# An antibody Fv against the LexA repressor

The target was the LexA repressor of Candidatus Roizmanbacteria bacterium RIFCSPHIGHO2_12_FULL_44_10.

Target sequence: MIEAGIFDKDLILVRQQNFANNGDIVVALIEDFATVKTFYREKDFIRLQPENSAMSPIIVRDVTILGKVIGLFRKF

Starting Fv, numbered sequentially along each chain: VH: QVQLVQSGAELKKPGSSVKVSCKASGYTFTIDQINWVKQAPGQGLEWIGRINPLNGNTHYNQDFKDKATLTVDKSTNTAYMELSSLRSEDTAVYYCARLDDGGFDDWGQGTLVTVSS VL: DIQMTQSPSTLSASVGDRVTITCKASENIDGRLSWYQQKPGKAPKLLIYGADTLQTGVPSRFSGSGSGTDFTLTISSLQPDDFATYYCGQNEYYPYTFGQGTKVEVK

Predicted starting complex, target first:
């Protein structure tokens, strides 16, 4: 059974940009590491929500957005 | 260029449901989220929710969580909004709109849904 | 939820007048404020986004200003095509919200 999300074998198409709307899947830079998460702006923080429901969200006051995921290619 | 074309007006009885379509063209459908907006007769604009066509994920205004269901069909570049358990206060024009960098820059022409006994 | 309050609700004006419409957010929205024009029977049209950035194809007589909670739409010299209802909207925080509208009508 497959949930909606991004899996290890997926290829993503990323448009380089430095901003995001709520609900965008972004490539975000956290310290020295890039991560792919769903972006949400909350009142006093930014929530980077994992596509994998078993992982905890990342809570930050600010974030560097490297790009937005605009396409998904799934290998079978 | 970018176009959002909605399905036609609907006349419905209380308790029924309706599914409004919004067909997108002129851009790659998965790039931007589709939003839905209600405008009751003589009233302002009320945001219903949005759907990301890339993965089908949704977020609803809490006021519409039990009323509206948003879906997409990527094979036809079409977004859908289904309204359930229709009541007279659901009578409104419903718009789909594309959220781009800074605002809702493309809107469908609107779909009038009339609920009357 | 962030309330968006417009003033005035209705404004009577003549062609050539300078028109000012204000929008106040109940919380800081960091300049992610848009202005829309709507004519009867038509969908809204985006005029300004990011508080002060003019959408492509919108006449330069329209301008926006403000930040934080207080925002203004100005029409420097009202034209016949500008009689319409204007809405502000914020898309910074869920749920996205709109002002109640300002109808600009012929004096």
């Amino acid at each position: 059974m497959i949930e909606a999300g991004i899996f290890d074998k997926d290829l993503i198409l990323v448009r380089q940009q430095n901003f995001a709307n709520n609900g965008d899947i972004v490539v975000a830079l956290i310290e020295d590491f890039a991560t792919v998460k769903t972006f949400y702006r909350e009142k006093d923080f930014i929530r980077l929500q994992p596509e994998n429901s078993a992982m905890s969200p990342i809570i930050v006051r600010d974030v560097t957005i490297l790009g937005k995921v605009i396409g998904l290619f799934r290998k079978f | 260029q970018v176009q959002l074309v909605q399905s036609g007006a609907e006349l419905k009885k209380p308790g029924s449901s309706v599914k409004v379509s919004c067909k997108a063209s002129g851009y790659t459908f998965t790039i931007d989220q589709i939003n839905w907006v209600k405008q009751a007769p003589g009233q302002g604009l009320e945001w219903i929710g949005r759907i990301n066509p890339l993965n089908g994920n949704t977020h609803y205004n809490q006021d519409f969580k039990d009323k509206a269901t948003l879906t997409v069909d990527k094979s036809t570049n079409t977004a859908y909004m289904e309204l359930s358990s229709l009541r007279s206060e659901d009578t409104a024009v419903y718009y789909c709109a594309r959220l781009d960098d800074g605002g809702f820059d493309d809107w469908g022409q609107g779909t009038l849904v009339t609920v009357s006994s | 939820d962030i309330q968006m309050t417009q003033s005035p609700s209705t404004l009577s004006a003549s062609v050539g007048d300078r028109v000012t419409i204000t929008c106040k957010a109940s919380e800081n929205i960091d300049g992610r404020l848009s202005w829309y024009q709507q004519k009867p029977g038509k969908a809204p049209k985006l005029l300004i986004y990011g508080a002060d950035t003019l959408q492509t194809g919108v006449p330069s007589r329209f301008s926006g200003s403000g930040s934080g909670t207080d925002f203004t739409l100005t029409i420097s010299s009202l034209q016949p095509d500008d009689f319409a209802t204007y809405y502000c909207g914020q898309n910074e925080y869920y749920p996205y919200t709109f002002g109640q509208g300002t109808k600009v009508e012929v004096k």

Nothing was measured in the lab, so every structure and outcome here is a computed prediction.

## CDR-H2, CDR-H1 and CDR-L3

The first variant carried VH N52P in CDR-H2, where the asparagine hydrogen-bonded to the backbone of target G23. This was predicted to weaken binding greatly, and no reliable pose emerged. Proline cannot donate that bond and may also have distorted the loop. The starting design remained the current lead.

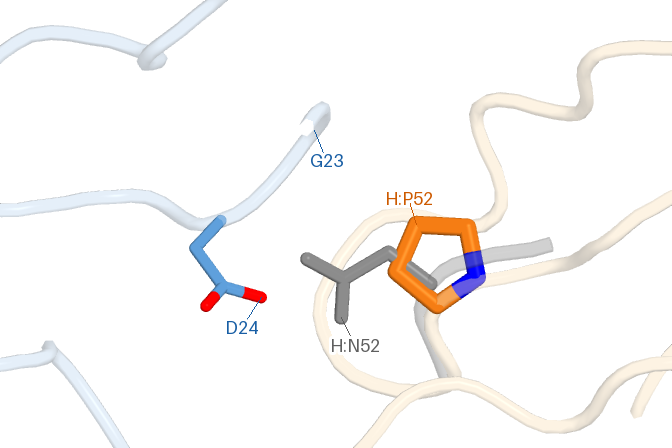
VH N52P near target G23 and D24, with the old side chain gray, the new one orange and target residues blue. Each close-up shows one of several predicted models, with close polar atoms joined by dashes; the text goes by what most predictions agree on, which may be fewer bonds.

VH Q33S was paired with VL Y93H. VH Q33, in CDR-H1, lay against target G23 and hydrogen-bonded to D24 and the N22 backbone; VL Y93, in CDR-L3, rested on target R41, E42 and K43. Predicted affinity was far lower, and the complex could not be modelled with confidence. Serine may have been too short to reach the glutamine's partners, though the two effects could not be separated.

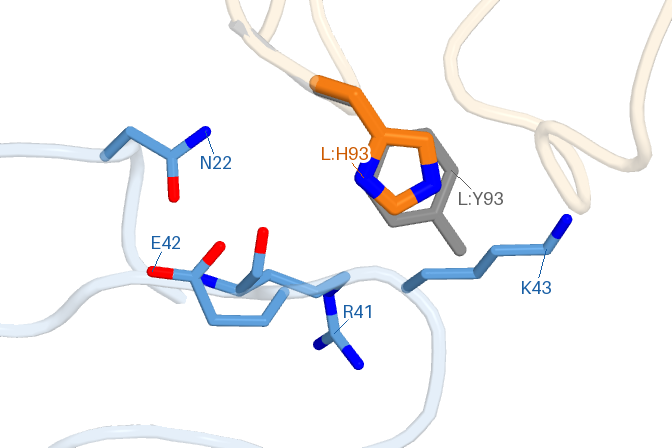
VL Y93H beside target N22, R41, E42 and K43.

VL E92Y replaced a CDR-L3 glutamate that formed a salt bridge with target R41 and a backbone hydrogen bond to N22. The replacement was expected to help, and this variant became the current lead. Tyrosine kept the backbone bond and both packed against and hydrogen-bonded to R41, while VL Y93 gained a bond to the target K43 backbone. An aromatic ring may suit arginine's flat guanidinium group better than a charge partner does here.

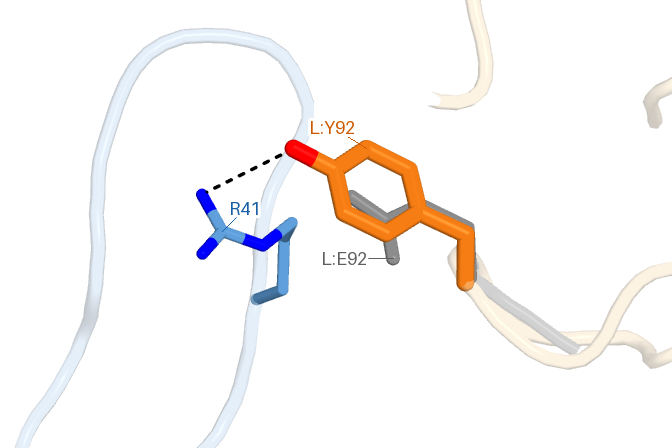
VL E92Y next to target R41.

VH N52R came with VL Y96Q, changing the asparagine bonded to target G23 and a CDR-L3 tyrosine that only brushed target N22. The pair was predicted to weaken binding. Arginine kept the G23 bond and reached target I25, but the glutamine found no stable partner and the Fv shifted. Despite new contacts, including a salt bridge from VH D101 to target R15, VH T30, I31 and D32 lost their polar links to target I70 and K68. Accommodating the long arginine may have displaced CDR-H1.

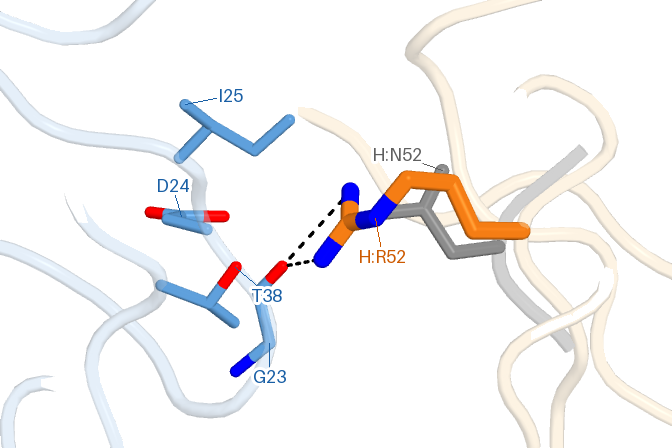
VH N52R with target G23, D24, I25 and T38, the old binder overlaid on the new pose.

Next came VH T30I with VL Y94K. VH T30 hydrogen-bonded to the target I70 backbone, while VL Y94 bonded to the N22 backbone and lay against N22 and Y40. Together they were expected to hurt badly, and the model settled on no dependable pose. Each replacement removed a hydroxyl, and lysine also gave up a ring, so either could have been responsible.

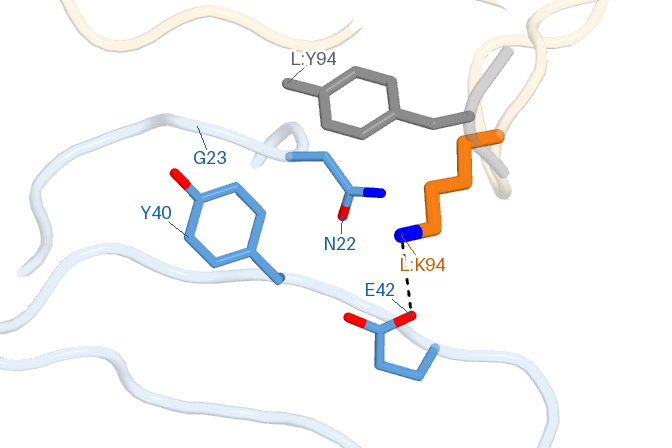
VL Y94K among target N22, G23, Y40 and E42.

## CDR-H3, CDR-L1 and the target loop around N21

VH L99Q and VL R32W changed a CDR-H3 leucine resting on target N21 and a CDR-L1 arginine that, in the current lead, only grazed target A20 and N21. Predicted affinity was higher, and both were carried forward. Glutamine stayed against N21, and tryptophan packed on target R41. New backbone hydrogen bonds joined VH G102 to N21 and VL N91 and Y92 to R41, although VL Y92 lost its earlier R41 bond, VL Y93 left R41 and VH D101 eased off target F19. Trading a positive charge near R41 for a ring plausibly contributed, but neither replacement was tested alone.

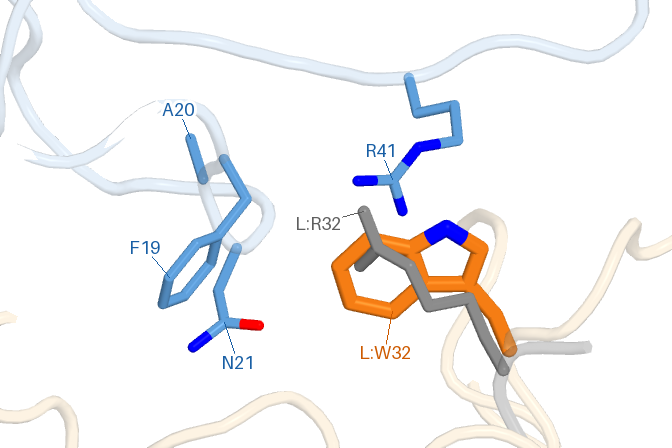
VL R32W with target F19, A20, N21 and R41.

VH Q33E altered the glutamine that contacted target N22, G23 and D24. Though nearly identical in shape, glutamate was predicted to weaken binding sharply. It bonded to the D24 backbone but placed its negative charge close to that aspartate. Repulsion and the loss of the amide's donor group were the likely causes.

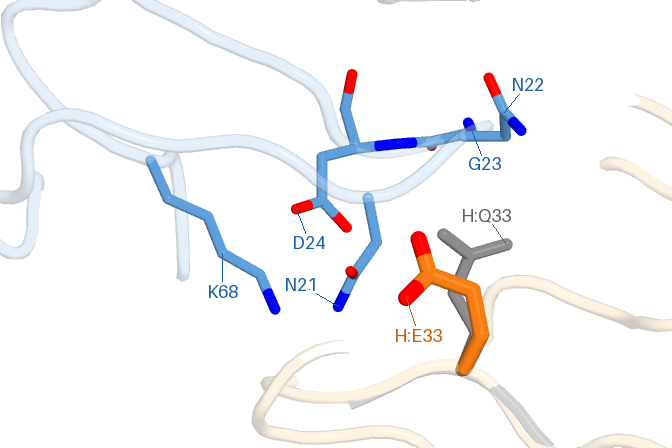
VH Q33E beside target N21, N22, G23, D24 and K68.

## The heavy chain along the K68–L72 strand

VH L54I exchanged the CDR-H2 leucine lying on target V69 and G71 for its isomer. Predicted affinity was essentially unchanged, so the current lead kept leucine. Isoleucine covered target I25, V69 and I70, suggesting that this hydrophobic patch accepts either shape.

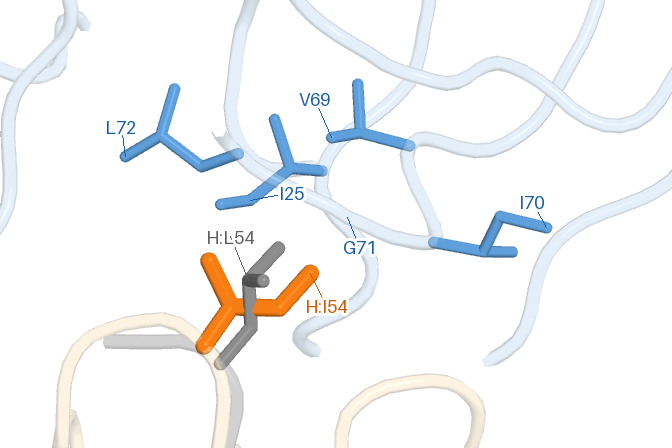
VH L54I against target I25, V69, I70, G71 and L72.

VH I31K was combined with VH N52W. The isoleucine packed on target I70 and bonded to K68 through its backbone, and the asparagine bonded to the G23 backbone. The combination was expected to hurt severely and gave no trustworthy pose. Lysine may have been repelled by K68, or tryptophan may have been too bulky for the asparagine's place.

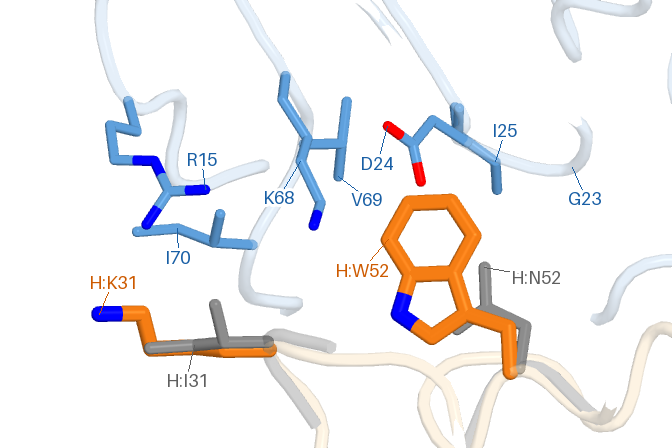
VH N52W and I31K with target R15, G23, D24, I25 and K68 to I70.

VH D32Y and L54S replaced the aspartate salt-bridged to target K68 and the leucine on V69 and G71. Predicted affinity was much lower, and the Fv could not be placed reliably. Serine would leave the hydrophobic patch uncovered, and tyrosine might crowd K68; their separate effects were unknown.

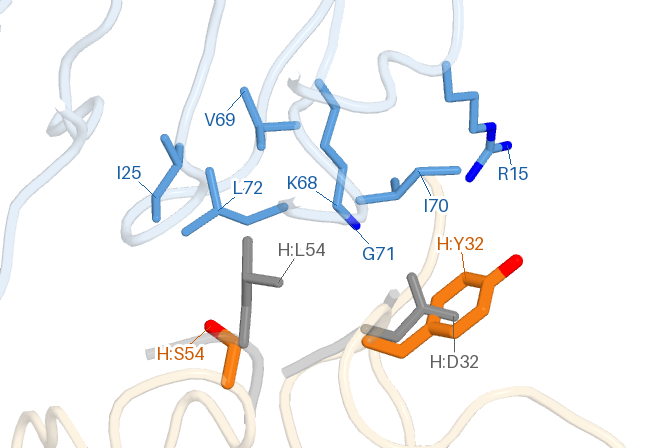
VH L54S and D32Y with target R15, I25 and K68 to L72.

## The light chain around Y40 and R41

VL W32N and Y92Q put amides in place of the two rings packed on target R41. This was predicted to weaken binding. Asparagine made no lasting contact, while glutamine still touched R41 but lost the backbone bond to it. VL N91 also lost its R41 bond, and VL Y96 its bond to target N22. New contacts, including VH N55 to target E51, apparently did not make up for the aromatic cover on the arginine.

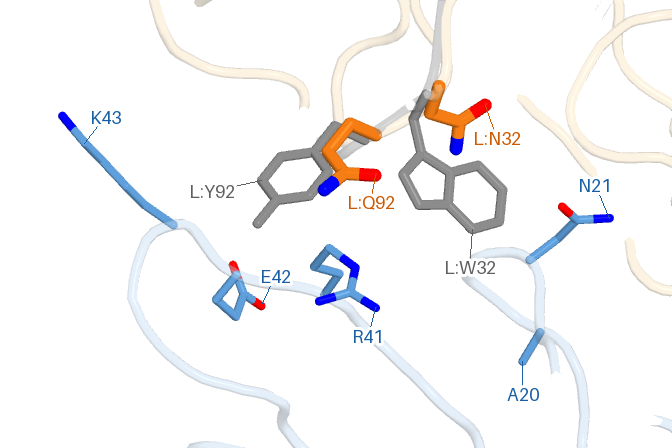
VL Y92Q and W32N near target A20, N21, R41, E42 and K43.

VL Y94T shortened the residue that lay on target N22 and Y40 and bonded to the N22 backbone. Predicted affinity fell steeply. Threonine hardly reached N22, and VH R50 moved from Y40 to N22, while VL N91 and Y96 lost their hydrogen bonds to the target. The tyrosine's length and ring seemed to support several neighbouring contacts.

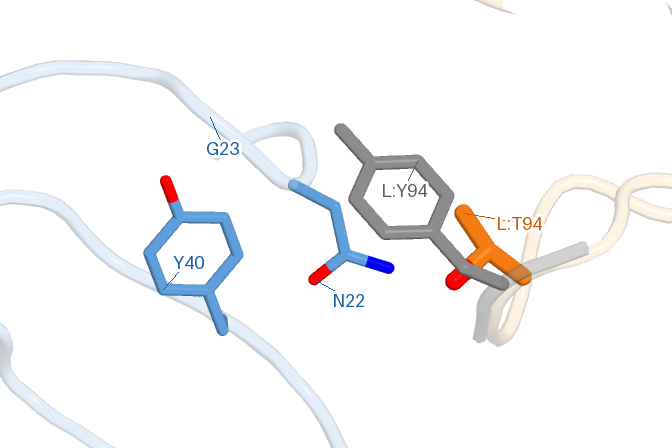
VL Y94T with target N22, G23 and Y40.

One position away, VL Y93V replaced a tyrosine resting on target E42 and K43. It was expected neither to help nor to hurt, and was not kept. Valine touched the same two residues, so the ring appeared dispensable. In hindsight, this pointed to VH Q33S as the likelier problem in the variant containing VL Y93H.

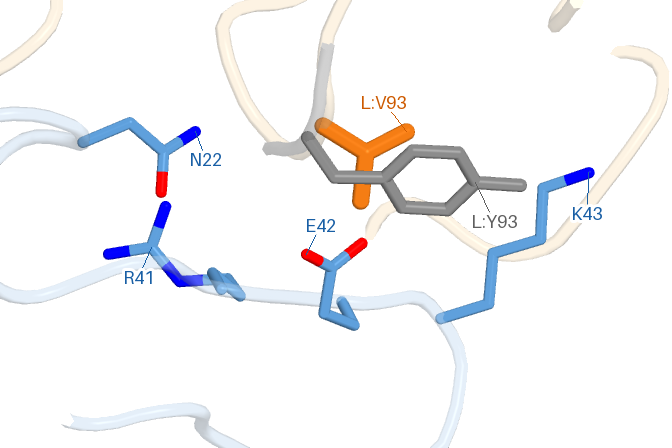
VL Y93V beside target N22, R41, E42 and K43.

VH D101N accompanied VL Y92W. The CDR-H3 aspartate only skimmed target F19 and N21, while the tyrosine packed on R41 and bonded through its backbone to N22 and R41. The pair was predicted to strengthen binding and became the current lead. Both new residues made the same contacts as the old ones, leaving the gain unexplained; a broader ring on R41 and the removal of a charge were both possible reasons.

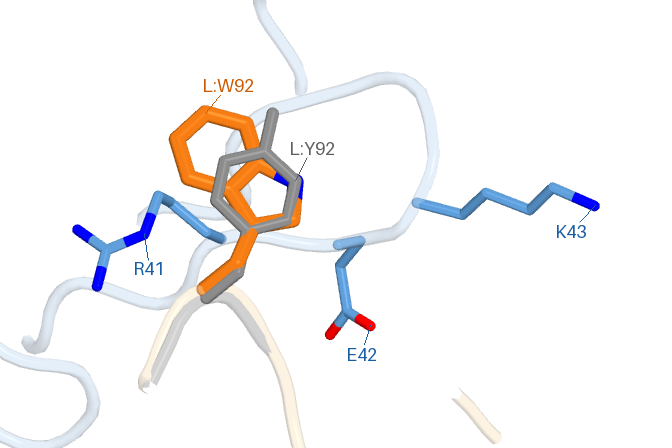
VL Y92W next to target R41, E42 and K43.

## CDR-H1 and the contacts near Y40

VH D32G removed the side chain salt-bridged to target K68. Predicted affinity stayed about level, and the current lead retained aspartate. Glycine scarcely touched K68, but VH D100 took over the salt bridge, which probably compensated. VH L54 also gained contacts with target I25 and L72, while VH G102 lost its N21 bond. The earlier VH D32Y/L54S result was therefore unlikely to reflect the missing aspartate alone.

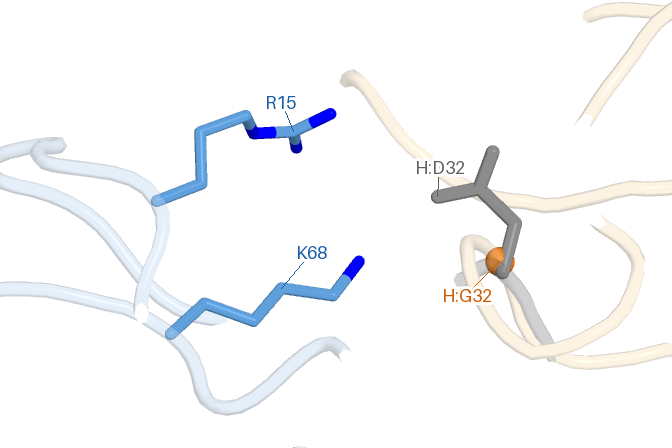
VH D32G near target R15 and K68.

VH T30D and VL Y93N changed the threonine bonded to the target I70 backbone and the tyrosine on E42 and K43. They were expected to hurt. Aspartate made only faint contact with I70, and asparagine traded the packing for a bond to the R41 backbone. Both variants at VH T30 removed its hydroxyl, a plausible shared cause, though each also carried another replacement.

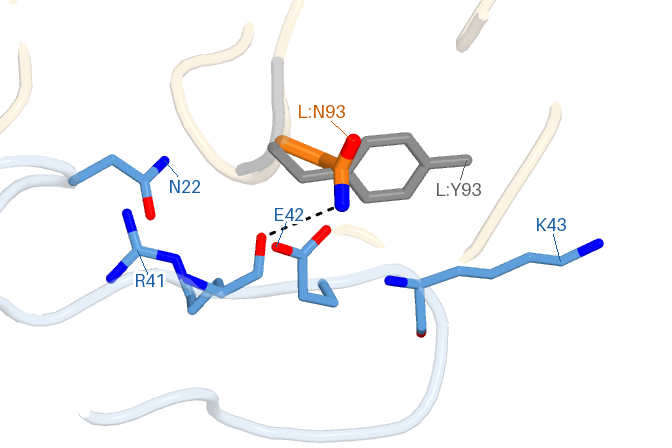
VL Y93N with target N22, R41, E42 and K43.

VH R50T and VL Y94R replaced a CDR-H2 arginine hydrogen-bonded to target Y40 and the tyrosine spanning N22 and Y40. Predicted affinity was lower. Threonine had no consistent contact. The new arginine packed on Y40 and formed a salt bridge with target E42, but sat near the positive R47 and missed N22. VL W32, N91 and W92 each lost a contact with R41, suggesting again that VL Y94 helped position its neighbours.

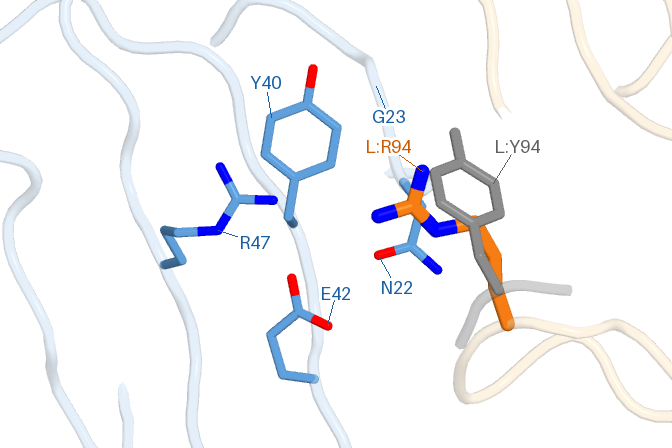
VL Y94R among target N22, G23, Y40, E42 and R47.

## What the predictions favored

The best design carried VH L99Q and D101N with VL R32W and E92W. Its predicted affinity was far higher than that of the starting Fv, with moderate confidence in the modelled interface.

Final sequences: VH: QVQLVQSGAELKKPGSSVKVSCKASGYTFTIDQINWVKQAPGQGLEWIGRINPLNGNTHYNQDFKDKATLTVDKSTNTAYMELSSLRSEDTAVYYCARQDNGGFDDWGQGTLVTVSS VL: DIQMTQSPSTLSASVGDRVTITCKASENIDGWLSWYQQKPGKAPKLLIYGADTLQTGVPSRFSGSGSGTDFTLTISSLQPDDFATYYCGQNWYYPYTFGQGTKVEVK

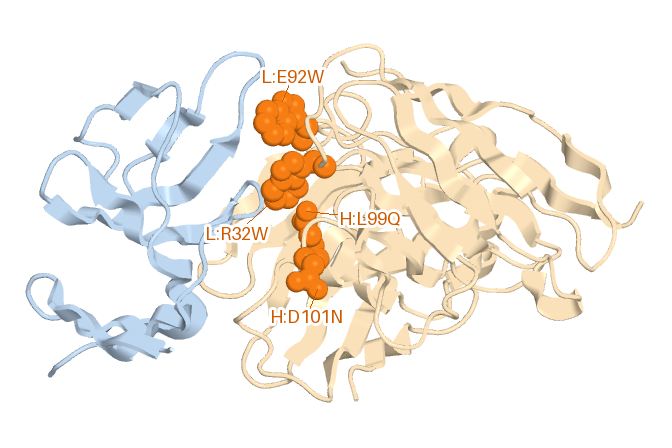
The final complex, with the target pale blue, the Fv pale orange and side chains differing from the start as orange spheres.

The predictions favored aromatic rings at VL 32 and 92 against target R41, with backbone hydrogen bonds holding that arginine. Target N21–D24 suited a hydrogen-bond network from CDR-H3, the neutral amides VH Q33 and N52, and VL Y94, whose ring also covered Y40 beside the bond from VH R50. Along target K68–G71, the favored side chains were a hydroxyl at VH 30, hydrophobic groups at VH 31 and 54, and a nearby acid for K68, which either VH D32 or D100 could supply. VL 93 tolerated a smaller hydrophobic residue.

The clearest things to avoid were a negative charge at VH 33 beside target D24, proline at VH 52 and loss of the VL Y94 ring. Paired replacements also argued against bulky residues at VH 52, serine at VH 33 or 54, and swapping the rings on R41 for amides.